Scientist: The target is a DUF5018 domain-containing protein from Echinicola: MLLSACLQSGLEELPAFEEADITNFRFEYRWINEEGNYPQLNVQGLETLTEVDATSGTVTCVVKVPNASQDFPESIRSQVALSELVGFADISNASTIQPTDGAPVLGQLADFSQGPYEYEITAANGNKKVWILEIAGFEK

The starting nanobody, numbered sequentially along its chain, is: EVQLVESGGGLVQAGGSLRLSCAASGSISGIKAMGWYRQAPGKQRVVVASIWVDGRIFYSNSVKGRFTISRDNAKNTVYLQMNSLKPEDTAVYYCWLKLPGRGNYWGQGTQVTVSS

Colleague: Every structure and every effect on binding here is computed rather than measured.

Scientist: Is G101P favourable or unfavourable for binding?

Colleague: Unfavourable, by prediction. The backbone of Gly101, in the binder's CDR3, hydrogen-bonds to target Asp101, whereas proline only grazes it. Hydrogen bonds from binder Asn104 to target Pro116 and from binder Trp106 to target Gln114 also go, though binder Lys98 gains a salt bridge. Proline's rigid ring may distort the loop.

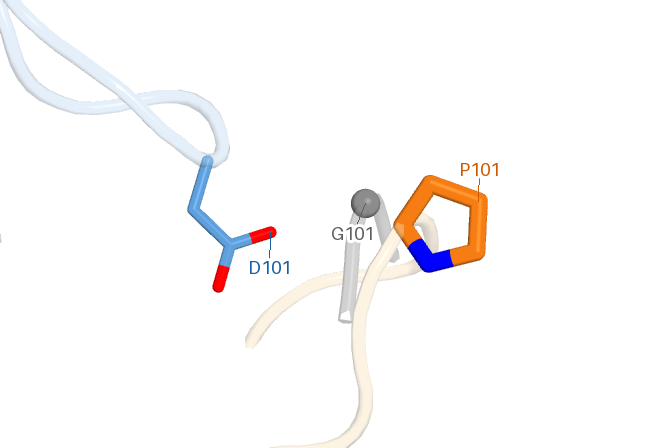
G101P beside target Asp101, with the old residue in gray, the new in orange and the target's in blue. Throughout, dashed lines are the polar contacts of just the one model drawn; a bond that most other predictions lack is treated as absent in the text.

Scientist: How does F58I alter the way the binder recognises the target?

Colleague: Predicted recognition improves, and this becomes the working design. In CDR2, Phe58 lies against target Thr60 and Glu134. Isoleucine keeps Glu134 and trades Thr60 for Thr58 and Ile132, so a compact, branched hydrophobic group seems to fit these target strands better.

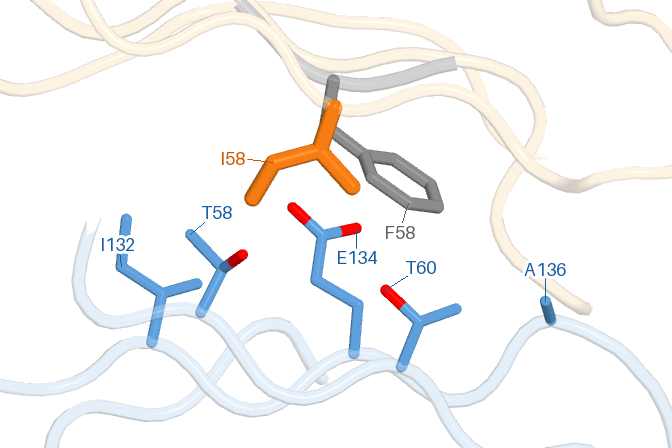
F58I among target Thr58, Thr60, Ile132 and Glu134.

Scientist: Is R56M something I'd regret ordering, binding-wise?

Colleague: Probably; predicted binding gets worse. The binder's Arg56, in CDR2, hydrogen-bonds to the backbone of target Ser56, Gly57 and Val130. Methionine still rests on target Ser56 and Ile132 and adds Thr58, but its side chain cannot donate those bonds, which probably explains the loss.

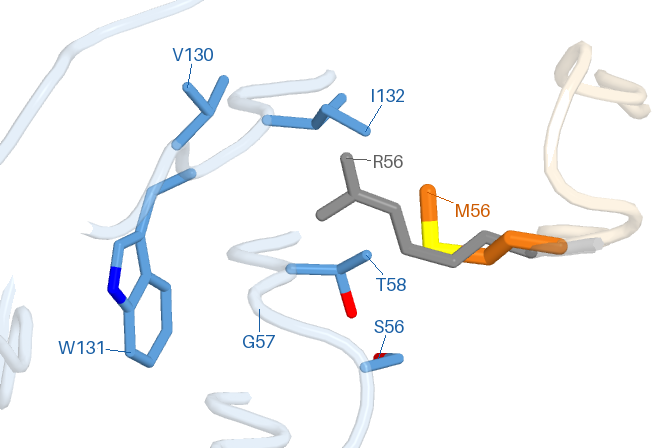
R56M with target Ser56, Gly57, Thr58, Val130 and Ile132.

Scientist: Tell me whether S50G is favourable or unfavourable.

Colleague: Strongly unfavourable in the prediction. Ser50, in the binder's CDR2, hydrogen-bonds to target Glu134, and glycine makes no lasting contact. The backbone hydrogen bond between binder Val47 and target Ile135 also disappears, along with some packing by binder Val46 and Trp52. That small hydroxyl may help seat the surrounding surface.

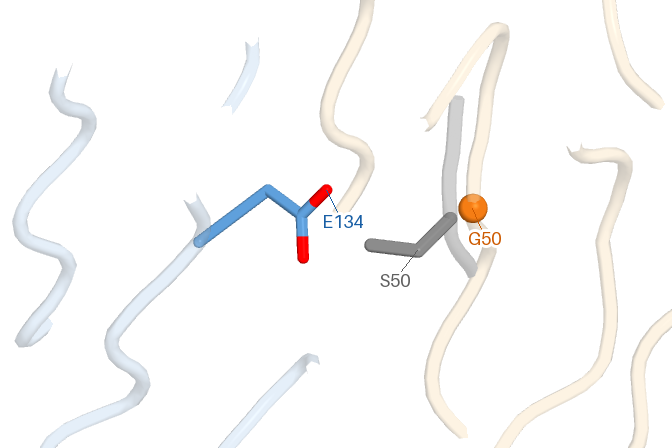
S50G next to target Glu134.

Scientist: What does L99D do to recognition?

Colleague: Modelled recognition improves, so L99D joins F58I in the working design. Leu99, in CDR3, only brushes target Asp101, and the aspartate has no stable contact of its own. Its neighbour Lys98, however, now forms salt bridges with target Asp101 and Glu118, while binder Tyr37 and Asn104 lose hydrogen bonds to target Gly115. The benefit looks indirect, perhaps through better placement of that lysine.

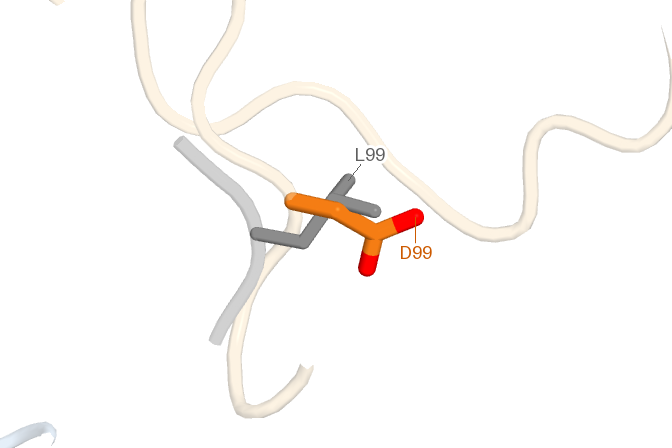
L99D, with no target residue close enough to be drawn.

Scientist: Would I regret ordering R56V?

Colleague: Probably; binding is predicted to be much worse. Valine touches only target Ser56, giving up both the arginine's hydrogen bonds to the target backbone and its contact with target Ile132. It appears too short for this site, as well as nonpolar.

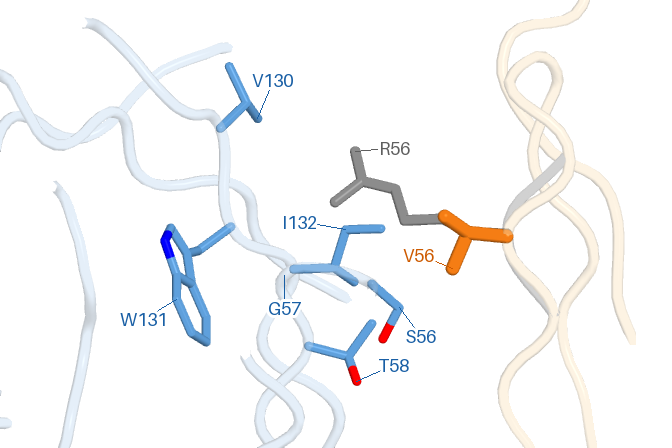
R56V with target Ser56, Gly57, Val130 and Ile132.

Scientist: Does I58H count as favourable or unfavourable?

Colleague: Very unfavourable, as computed. The binder's Ile58 sits against target Thr58, Ile132 and Glu134, but with histidine the binder cannot be placed reliably at all. A polar ring may suit that patch poorly, though there are no trustworthy new contacts to confirm it.

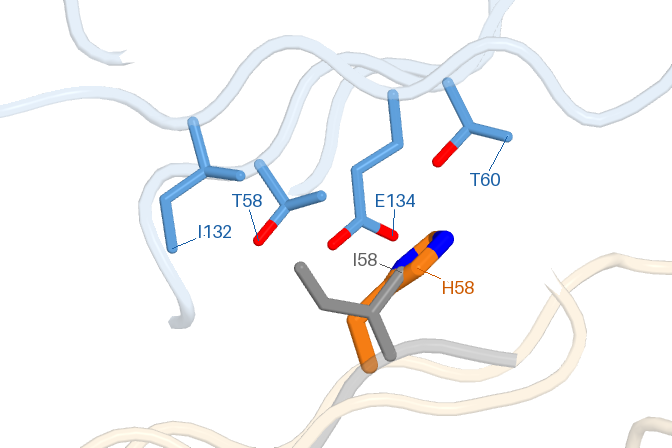
I58H with target Thr58, Thr60, Ile132 and Glu134.

Scientist: How does recognition respond to G101V?

Colleague: It is predicted to stay about the same, and the working design keeps glycine. Valine loses the backbone hydrogen bond to target Asp101, and some packing by binder Lys32, Lys98 and Trp106 goes too. Those contacts seem dispensable here.

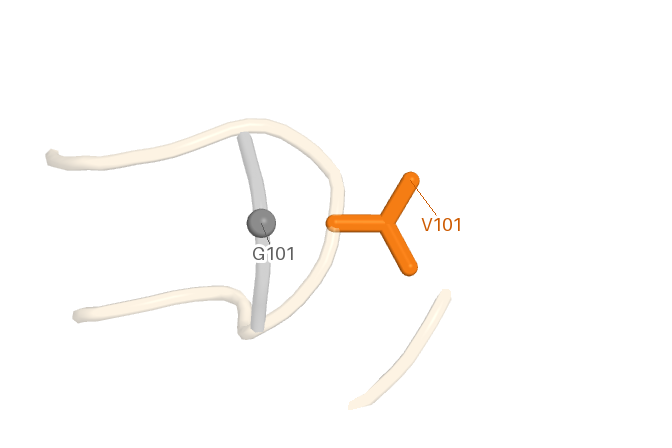
G101V, with the old binder laid onto the new pose and no target residue near enough to draw.

Scientist: Would S50N be an order to regret?

Colleague: Probably; expected binding is weaker. Asparagine hydrogen-bonds to target Glu134 just as serine does, so the contacts don't explain the drop. Its extra bulk is one possible cause.

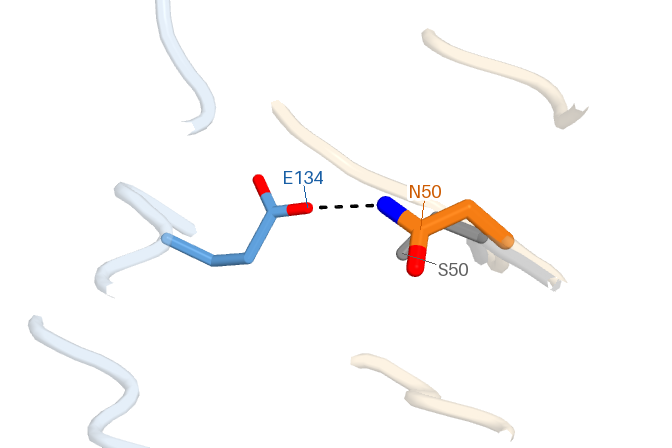
S50N beside target Glu134.

Scientist: Is K32Y favourable for binding, or unfavourable?

Colleague: Unfavourable by a wide predicted margin. Lys32, in the binder's CDR1, forms salt bridges with target Asp101 and Glu118. Tyrosine has no positive charge to offer that acidic pair, which is a plausible cause, but the variant has no dependable bound arrangement to inspect.

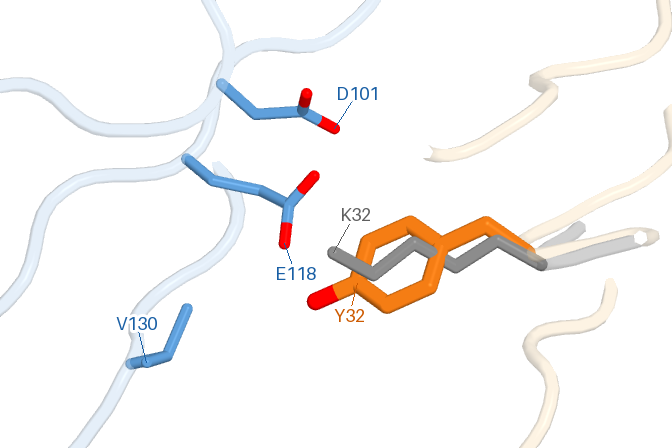
K32Y laid onto the earlier design's pose, with target Asp101, Glu118 and Val130.

Scientist: How does G101L affect the way the target is recognised?

Colleague: Modelled recognition is essentially unchanged, so glycine stays. Like valine, leucine gives up the bond to target Asp101 without a steady replacement, and binder Lys32 loses its packing against target Glu118. Since both are tolerated, proline's penalty may reflect its backbone constraint, although that edit is made on an earlier design.

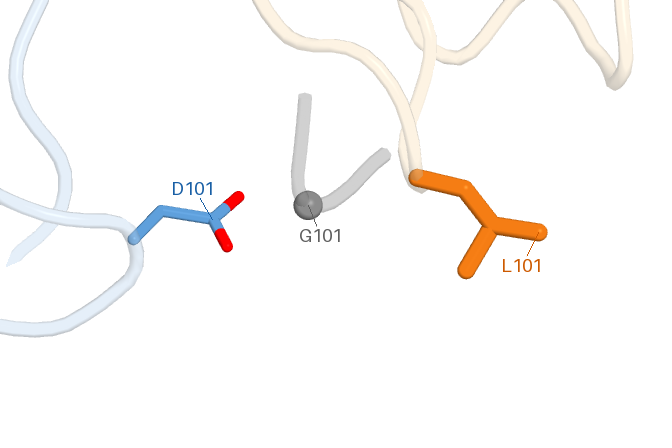
G101L near target Asp101.

Scientist: Binding-wise, would I be sorry to order A33G?

Colleague: No, it improves predicted binding, and it enters the working design. Neither alanine nor glycine at this CDR1 position holds a contact with the target. The one gain is that binder Tyr37 now packs against target Glu134. Removing the methyl group might let nearby residues settle, but the contacts say little about why.

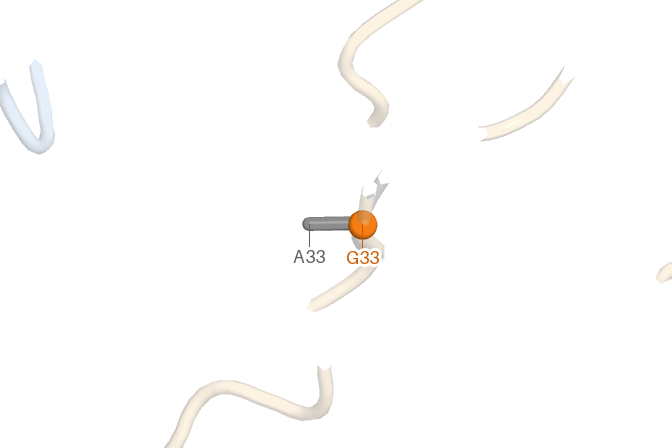
A33G, with no target residue within drawing distance.

Scientist: Which way does I58Y go, favourable or unfavourable?

Colleague: The prediction is heavily unfavourable. Tyrosine touches target Thr58, Thr60 and Glu134 but loses Ile132. Binder Tyr37 also stops packing against target Glu134, and binder Lys98 loses its salt bridge to target Glu118, despite small gains elsewhere. Phenylalanine, histidine and tyrosine all trail isoleucine, suggesting that a flat ring is a poor shape here.

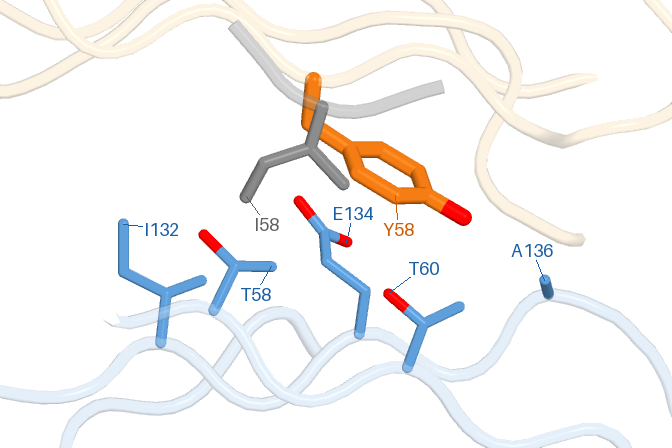
I58Y among target Thr58, Thr60, Ile132 and Glu134.

Scientist: What happens to recognition with R56K?

Colleague: It worsens sharply in the prediction. Lysine keeps the charge and lies along target Ser56, Thr58 and Ile132, yet makes none of arginine's hydrogen bonds to the backbone. Other losses include the bond from binder Arg45 to target Gln114 and the salt bridge from binder Lys98 to target Glu118. Charge alone seems insufficient: arginine's broad guanidinium group can reach several backbone carbonyls at once.

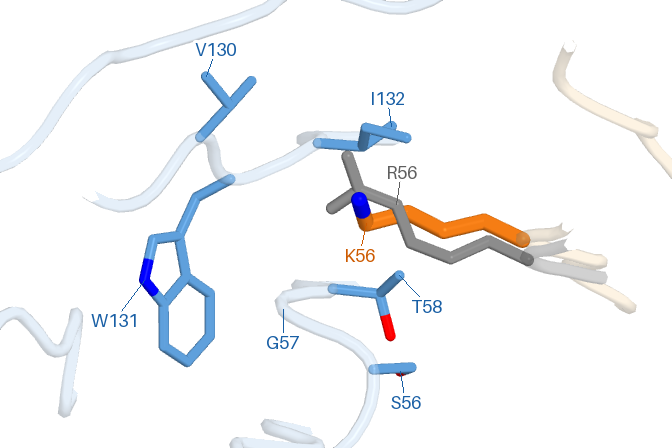
R56K with target Ser56, Gly57, Thr58, Val130 and Ile132.

Scientist: Is S50Y a variant I'd regret ordering?

Colleague: Probably; computed binding is far worse. Tyrosine keeps a hydrogen bond to target Glu134 and adds packing against target Pro116 and Ile132, but the binder shifts position. Some new contacts form, while the binder's Tyr37, Gln44 and Arg45 lose contacts with target Pro116, Leu82 and Gln114, respectively. The large ring seems to fit only by displacing the rest.

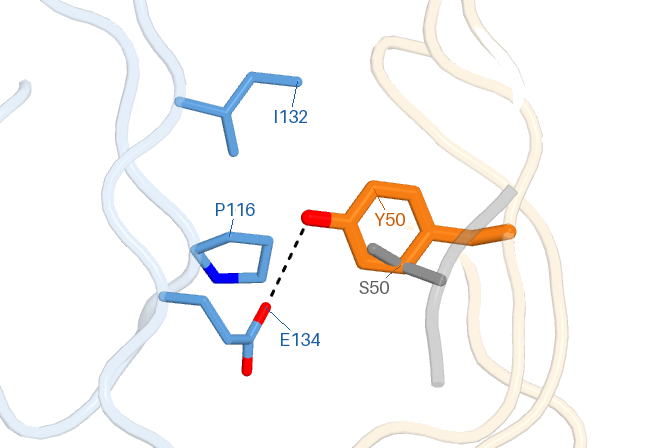
S50Y with target Pro116, Ile132 and Glu134.

Scientist: Which design comes out best overall?

Colleague: The one carrying A33G/F58I/L99D, which is predicted to bind far better than the start and has a confidently modelled interface. Its sequence is: EVQLVESGGGLVQAGGSLRLSCAASGSISGIKGMGWYRQAPGKQRVVVASIWVDGRIIYSNSVKGRFTISRDNAKNTVYLQMNSLKPEDTAVYYCWLKDPGRGNYWGQGTQVTVSS

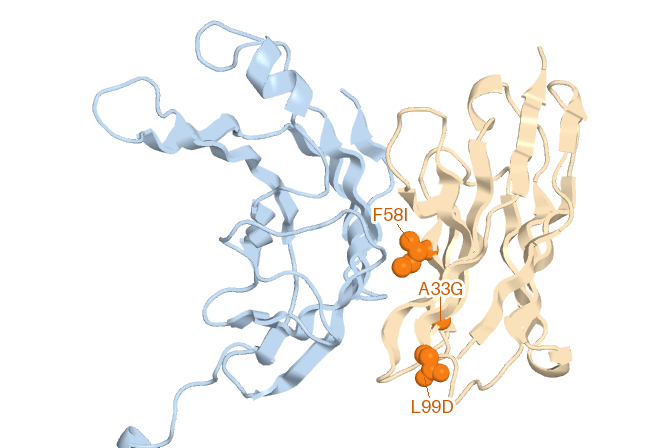
The whole final complex, with the target in pale blue, the binder in pale orange and A33G/F58I/L99D as orange spheres.

Scientist: So what does this target want from a binder?

Colleague: The predictions favour positive charge facing target Asp101 and Glu118, supplied by binder Lys32 and Lys98. In the binder's CDR2, they favour arginine at 56 for bonding to the target backbone, a branched aliphatic side chain at 58 against target Ile132, and a small hydroxyl at 50 for target Glu134. Binder Gly33 and Asp99 appear to help indirectly.

Unedited binder residues carry much of the remaining modelled interface, so their preferences are untested. Val46 and Val47 lie along the target strand from Glu134 to Gly137, while Tyr37, Trp52 and Trp96 gather around target Pro116.

On the binder, the predictions argue against rings at 58, either shrinking or enlarging Ser50, tyrosine in place of Lys32, and replacing Arg56, even with lysine. Binder position 101 accepts valine or leucine without benefit, but proline is best avoided.